The target is a response regulatory domain-containing protein from Planctomycetota, possibly just one domain of it. The site is a helix and its neighbouring loops, and the binder is an antibody Fv.

Target sequence: MSMKIMIVDPDWYFLSQARGILEDCGHQVAQQSDPAEAMERAAQWRPDVILANVELPEVSDGELLGQFAAIRPRPAILLVSALDRFDKAWHAWQRGGDEVLFKPILHPSELHVAIRVARENALCPEKRPAADRFPLAISA

Starting binder: VH: EVQLLESGGGLVQPGGSLRLSCAASGFTFSKHIMTWVRQAPGKGLEWVSSIQPGSSKTYYADSVKGRFTISRDNSKNTLYLQMNSLRAEDTAVYYCAKEPGIIGGTYTDGLWGRGTLVTVSS VL: DIQMTQSPSSLSASVGDRVTITCRASQSISLQLNWYQQKPGKAPKLLIYAASRLQSGVPSRFSGSGSGTDFTLTISSLQPEDFATYYCQQYFRIPLTFGQGTKLEIK

Structure prediction before any mutation:
């Protein structure tokens, strides 16, 4: 089904790649590299899914995640992280988000699966997966 | 076999124009980020412009913004660079590059063409 | 803009040597770093993307490591065909930027 998907990530390459994967399936994609503008745009456009990069301080401290979760209807929130940033991913996960996707993506299905899981978890928050998504960050 | 072949370089006077072409084959051209990079004689590499896959979203270095236009024709598997108001400092070898990508299910390596020389001289 | 600084600017080494080239970004670029090899009169060749992932056909003696701001290209046992200029490049934010290059020469 066609969805509205907003990507809040300063990573030029990830934005370009993810946009291509999602538009190839008929989704509408909005790119937002600046978190300061992201909430205003999300409130106006009302995305079905928001991808949010944990390297952004506003995401990792949970402030922006709380603002996104207040939008009605509530978007699913997919956290995006580089593999070397387990600490930030874990920190953001503890504060919200419905699923996490680790970069780099090696197959387009990783993105589609992560989005589907995020949407399911947004409906049933008590089923969020636990620590096995953050091996090194948890053990430190 | 992925191939990129640039053409359209040559000698031009300051203030003149050139259009560079890059013929692509061996990959799904429309699904990949394409980039122009230049190298002045004896100098390092300088990013010039990039274009996103399947869209008109374009990006330019400040040194060329307003003078150069990147475009793509996905039906002809061809990348273009329209260069207007050329200056002596635009003299360089211009390389066409495909960024690495996985759009469409299969990862493909990044690759550069052989380059085409642009000389801006009175 | 993100500045990329390579070290050293030039390096002399013998066949069989272990060679290390470093690249520092002025701000975090996560893992979004490429390494290129360029021989005189030739186009650059992408060796490594995403800091550590080898392109097809690149010999296993090449490796990349690092994240954030500090990155390293290592050649474990230098071969005659490895004498070239090496560039790092970030692709995290526009404008995309290259290091100034490291020329690797035969000793």

Numbering runs sequentially along each chain. Binder residues are marked HC (heavy chain) or LC (light chain), and unmarked residues are the target's. The helix spans W12 to D24, and the loops include P10, D11, E55, L83 to R85 and P104 to H107.

Every structure and binding effect here is computed, and none is measured. Each candidate is made from and compared with the reference, the best design so far.

## Candidate 1

LC S30 grazes E55, A82 and D84, while LC Y91 packs against W12 and Y13. Would LC S30A + LC Y91F make predicted binding worse or better?

Worse, and no reliable pose emerges. Each swap removes a hydroxyl, but which loss matters is unclear. The starting design remains the reference.

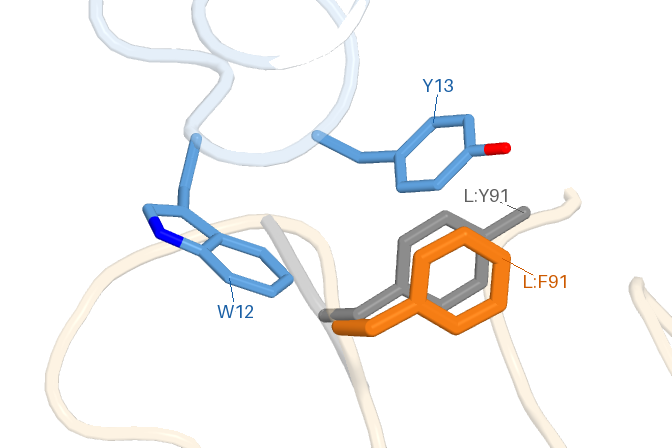
LC Y91F beside W12 and Y13, with the old side chain gray, the new one orange and target residues blue. The close-ups each come from a single predicted structure, whose polar contacts are dashed; the text counts only contacts that most of the models share.

## Candidate 2

HC I102 rests on I105 and L106, and LC Q32 hydrogen-bonds to D11. Is predicted binding increased, decreased or unchanged by HC I102Y + LC Q32S?

Decreased sharply, with no dependable pose. Serine may be too short to reach D11, and tyrosine may crowd the L106 loop. Neither swap is kept.

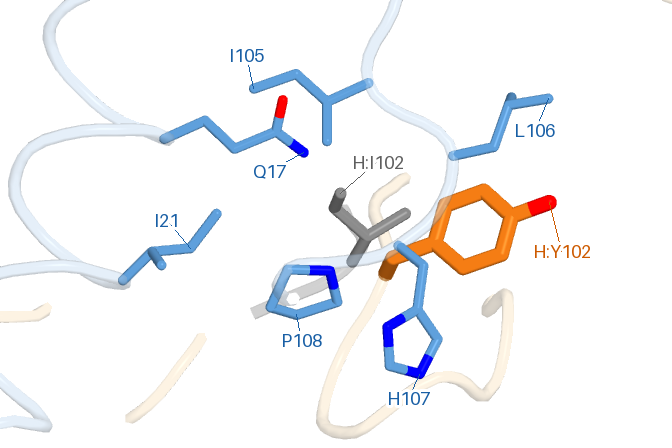
HC I102Y near I105, L106 and H107, overlaid on the earlier pose.

## Candidate 3

HC G101 brushes Y13, and HC G105 brushes H107 and P108. Which direction does predicted binding move with HC G101D + HC G105N?

Nowhere; it stays about flat. HC D101 still only skims Y13, and HC N105 skims H107, so the added polar groups apparently find no firm partners. The reference stands.

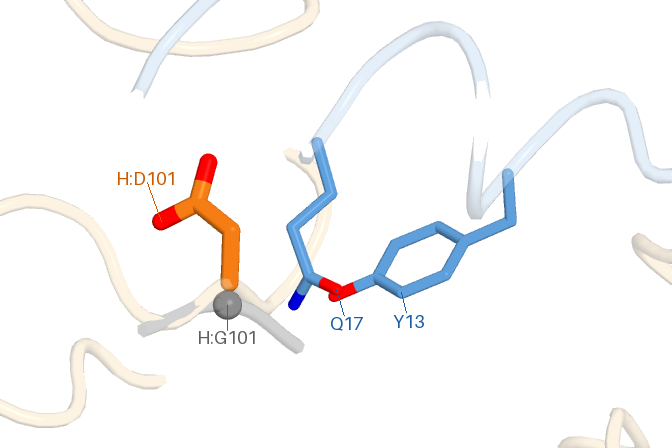
HC G101D with Y13 and Q17.

## Candidate 4

HC I102 lies against I105 and L106, LC R93 grazes P10 and W12, and LC I94 packs on W12. Does HC I102A + LC R93Y + LC I94L affect modelled binding?

It seems to: binding improves, and this becomes the reference. HC A102 only skims L106 to P108, LC Y93 brushes P10, and LC L94 still covers W12.

Elsewhere, LC S30 gains a hydrogen bond to E55, LC L31 meets A82, and LC Y49 meets L106. HC Q52 loses its bond to Q31, and LC Y91 leaves W12. A smaller residue at HC 102 may let the light chain settle differently, though no swap can be credited alone.

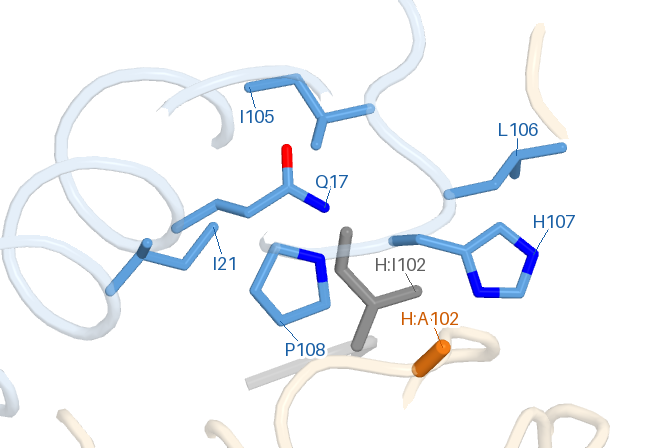
HC I102A near I105, L106, H107 and P108.

## Candidate 5

HC Y107 has no steady contact. LC F92 packs on P10 and D11 and shares a backbone hydrogen bond with W12. With HC Y107L + LC F92V, would you expect a stronger or weaker binder?

Much weaker, by prediction. LC V92 keeps D11 and the backbone bond but loses P10, probably for lack of a broad ring. HC L107 reaches L106 and HC Q52 regains Q31, but three other contacts go: HC I103 with I21, LC S30 with E55, and LC L31 with A82. Both swaps are dropped.

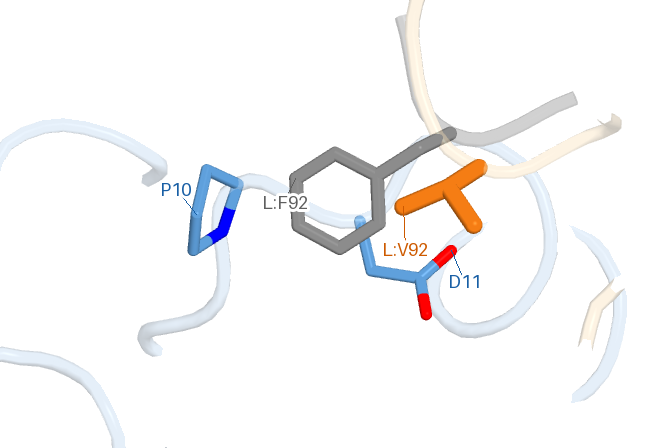
LC F92V with P10 and D11.

## Candidate 6

LC L31 sits against A82 and L83, while LC Q32 packs on D11 and hydrogen-bonds to it. What is the predicted effect of LC L31G + LC Q32Y on complex formation?

It is strongly disfavoured, and the pose is uncertain. Glycine offers no side chain for packing, and a rigid tyrosine probably cannot reproduce glutamine's bond to D11. The reference is unchanged.

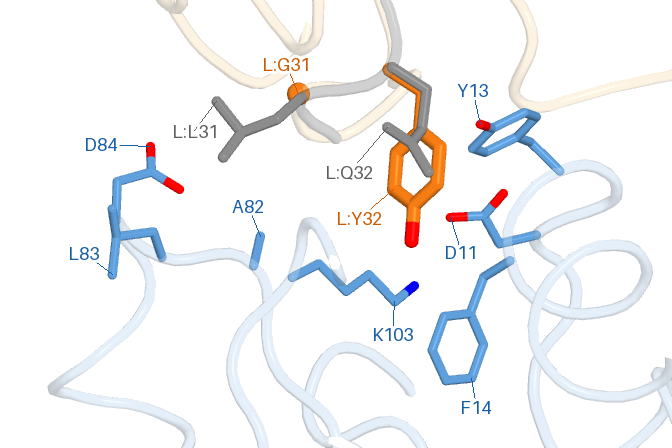
LC L31G + LC Q32Y near D11, Y13, A82 and L83, overlaid on the earlier pose.

## Candidate 7

HC S50 packs against W12, HC A102 skims L106 to P108, and LC R53 rests on P104. Would HC S50V + HC A102M + LC R53K leave modelled binding worse or better?

Far worse, without a trustworthy pose. Extra bulk beside W12 or the L106 loop could be responsible, as could losing arginine's flat tip over P104. None of the swaps carries forward.

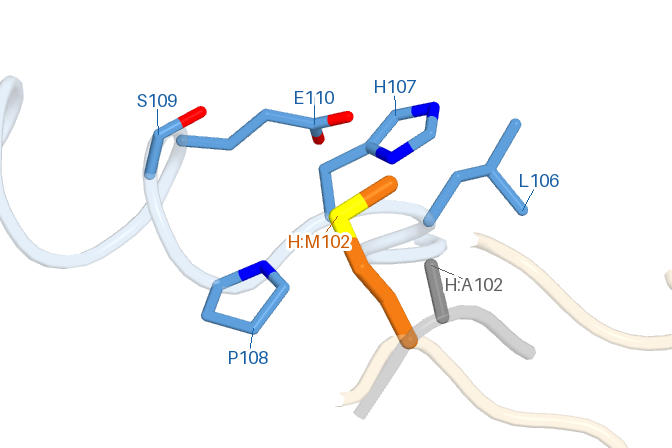
HC A102M near L106, H107 and P108, overlaid on the earlier pose.

## Candidate 8

HC G105 holds no steady contact, and LC Y91 packs on Y13. Would you class predicted binding after HC G105A + LC Y91L as increased, decreased or unchanged?

Increased, making this the reference. HC A105 still has no steady partner, but LC L91 packs on both W12 and Y13 and forms a backbone hydrogen bond with Y13. LC Q32 also reaches Y13, and LC R53 replaces LC Y49 against L106. Leucine plausibly fits the two target rings more closely than another ring does, although it is not tested alone.

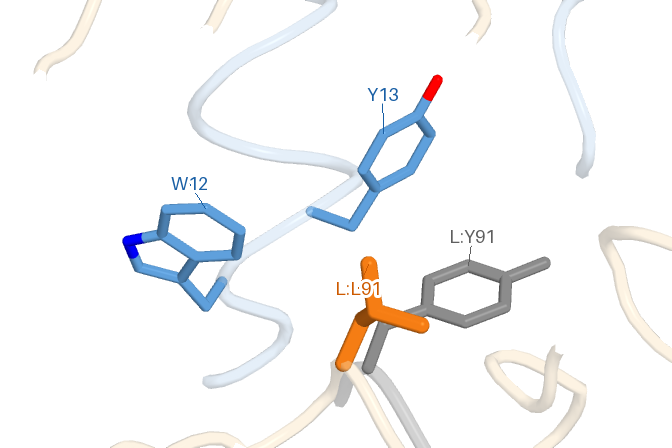
LC Y91L with W12 and Y13.

## Candidate 9

HC S55 has no lasting contact, while HC A102 now packs on L106 and H107. Which way does modelled binding go with HC S55K + HC A102S?

Upward, and both swaps enter the reference. HC K55 lies against E23, HC S102 just brushes P108, and HC I103 gains packing on D24. Lysine's length and positive charge may suit this acidic end of the helix, though no salt bridge to E23 appears.

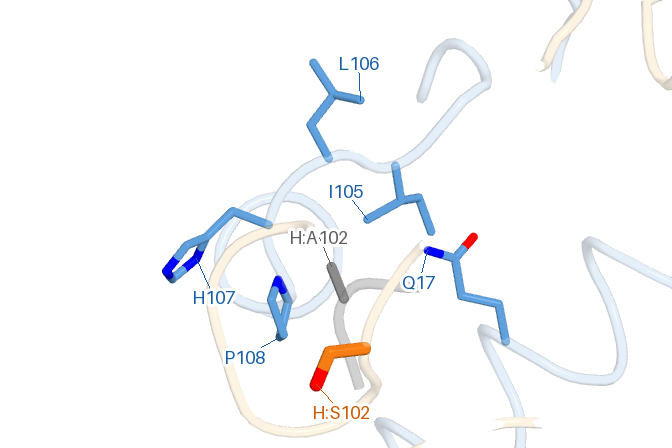
HC A102S near Q17, L106, H107 and P108.

## Candidate 10

LC Q32 hydrogen-bonds to D11 and packs on D11 and Y13. LC L91 contacts W12 and Y13, with a backbone bond to the latter. Does LC Q32I + LC L91Y affect predicted binding?

It seems to: binding weakens greatly, and no reliable pose remains. Isoleucine's side chain cannot hydrogen-bond to D11, and restoring tyrosine may undo leucine's close fit. The reference holds.

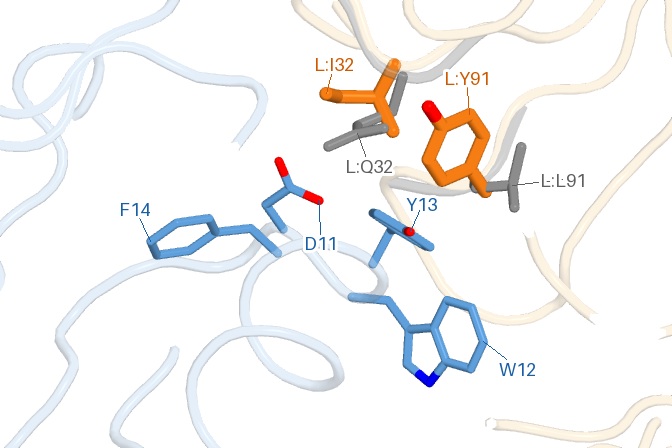
LC Q32I + LC L91Y near D11, W12 and Y13, overlaid on the earlier pose.

## Candidate 11

HC S102 grazes P108, HC A105 grazes H107 and P108, and framework residue LC Y49 is again packed on L106. Should HC S102T + HC A105V + LC Y49R give a stronger or weaker binder?

Weaker, in the model. HC T102 merely brushes Q17, and HC V105 adds no contacts. LC R49 only skims P104 and L106, while LC R53 loses L106. Poorer cover of that hydrophobic leucine is a likely cause. The swaps are discarded.

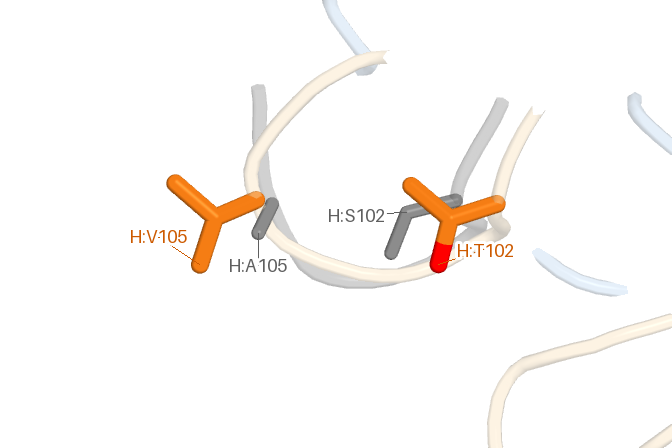
HC S102T + HC A105V, with no target residue close enough to be drawn.

## Candidate 12

HC K57 brushes R19 and Q31, and HC Y59 packs on W12. HC Y107 now rests on L106 and shares a backbone hydrogen bond with it. How is complex formation predicted to respond to HC K57R + HC Y59N + HC Y107F?

It is favoured, and this candidate becomes the reference. HC R57 forms a salt bridge with E23 and packs on R19, despite their like charges. HC N59 hydrogen-bonds to W12, HC F107 keeps both L106 contacts, and HC I103 gains Q17. The new polar interactions plausibly outweigh the repulsion, but their shares cannot be separated.

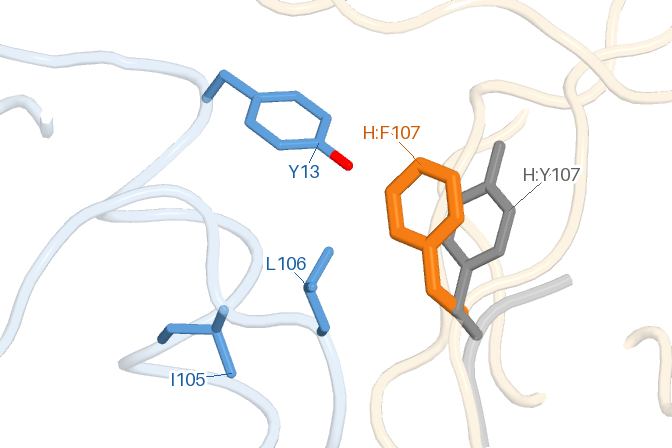
HC Y107F with Y13, I105 and L106.

## Candidate 13

HC G101 skims Y13 and Q17, LC L31 packs on A82, and LC L91 lies against W12 and Y13, backbone-bonded to Y13. Would HC G101R + LC L31D + LC L91E make predicted binding worse or better?

Far worse, with no credible pose. Two hydrophobic contacts become acids, and burying glutamate against aromatic rings near D11 is probably costly. The long arginine may also fit poorly. The reference stays.

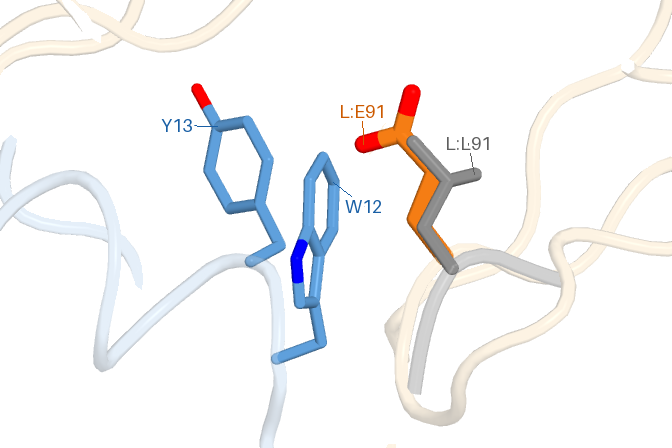
LC L91E beside W12 and Y13, overlaid on the earlier pose.

## Candidate 14

HC K31 makes a salt bridge with D24, and LC L96 packs against W12. Is modelled binding increased, decreased or unchanged by HC K31T + LC L96E?

Decreased greatly, and the pose is unresolved. Threonine cannot form the salt bridge, and glutamate puts a charge where leucine covers tryptophan. Either could explain the drop, and neither is kept.

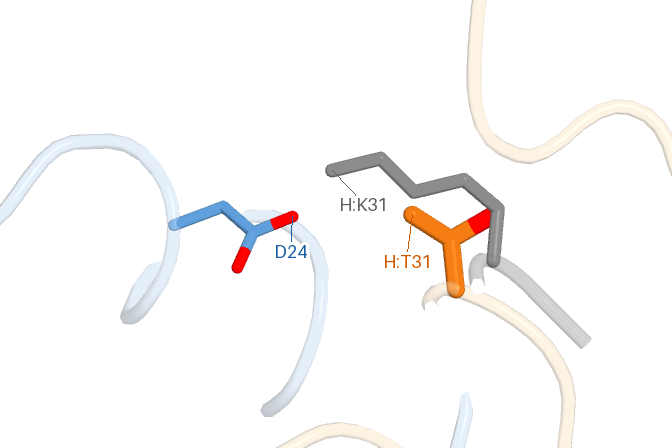
HC K31T near D24, overlaid on the earlier pose.

## Candidate 15

HC A105 grazes L106 to P108. LC F92 covers P10 and D11 and is backbone-bonded to W12. Where does predicted binding move with HC A105G + LC F92Y?

It stays roughly level, so the reference is retained. LC Y92 preserves all of phenylalanine's contacts, and HC G105 still brushes H107 and P108. The ring seems to matter more than its hydroxyl, and the methyl at HC 105 appears to contribute little.

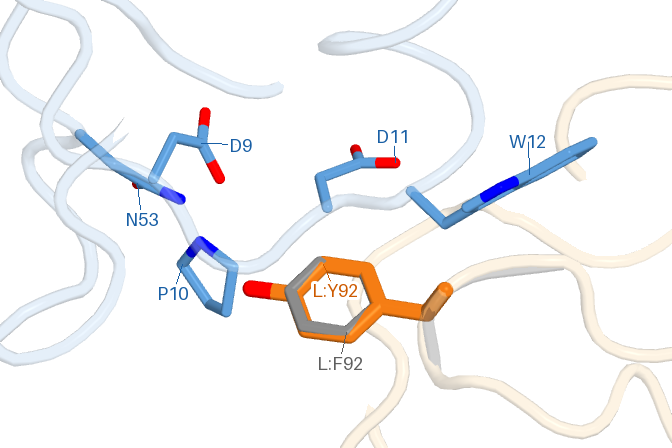
LC F92Y with P10, D11 and W12.

## Candidate 16

HC S102 brushes Q17 and P108, while LC Q32 hydrogen-bonds to D11 and packs on D11 and Y13. Does HC S102N + LC Q32F affect computed binding?

It seems to: binding weakens sharply, without a dependable pose. Phenylalanine cannot supply the bond to D11, and asparagine may be too large at HC 102. Both swaps are set aside.

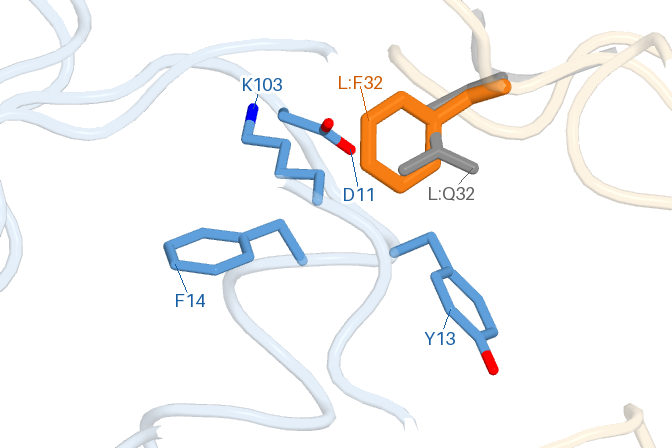
LC Q32F near D11, Y13 and F14, overlaid on the earlier pose.

## Candidate 17

HC P100 hydrogen-bonds to Y13 through its backbone. LC F92 packs on P10 and D11 and shares a backbone bond with W12. Would HC P100T + LC F92L be a stronger or weaker binder?

Much weaker, by prediction, and no reliable pose is found. Proline may hold its loop in position for Y13, and leucine may cover P10 less well than a ring. The reference is unchanged.

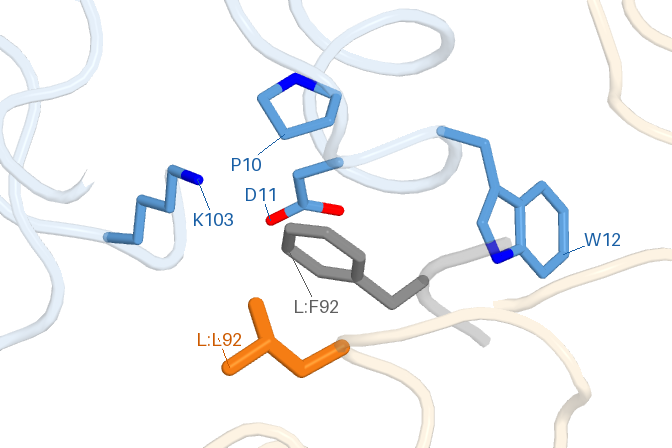
LC F92L with P10, D11 and W12.

## What the target wants

Candidate 12 is the best design overall, with a confidently modelled interface and far better predicted binding than the start. It carries HC S55K + HC K57R + HC Y59N + HC I102S + HC G105A + HC Y107F + LC Y91L + LC R93Y + LC I94L.

Final binder: VH: EVQLLESGGGLVQPGGSLRLSCAASGFTFSKHIMTWVRQAPGKGLEWVSSIQPGKSRTNYADSVKGRFTISRDNSKNTLYLQMNSLRAEDTAVYYCAKEPGSIGATFTDGLWGRGTLVTVSS VL: DIQMTQSPSSLSASVGDRVTITCRASQSISLQLNWYQQKPGKAPKLLIYAASRLQSGVPSRFSGSGSGTDFTLTISSLQPEDFATYYCQQLFYLPLTFGQGTKLEIK

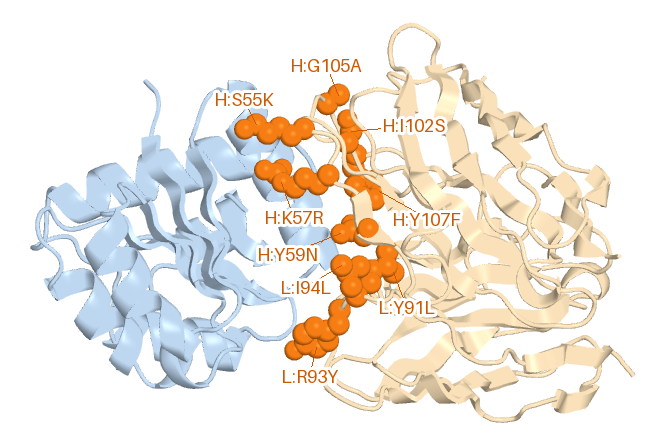
The whole final complex, with the target pale blue, the binder pale orange and side chains that differ from the start as orange spheres.

Because the swaps come in groups, preferences at single positions are inferences. The predictions favour an interface centred on W12 and Y13, with hydrophobic packing from HC I33, LC L91, LC L94 and LC L96. A small HC S50 sits beside W12, and HC N59 and HC P100 supply hydrogen bonds.

At P10 and D11, they favour an aromatic ring at LC 92 and glutamine at LC 32; every candidate that replaces either with another kind of side chain fares far worse. Along the helix, positive HC K31, HC K55 and HC R57 suit D24 and E23, while HC Q52 bonds to S16 and HC I103 packs on Q17, G20 and I21. Around the edges, HC F107 and LC R53 cover the L106 loop, LC L31 covers A82, and LC S30 bonds to E55.

The predictions argue against acids beside W12 and Y13, side chains larger than alanine or serine at HC 102, and giving up the contacts with D11, D24 or L106.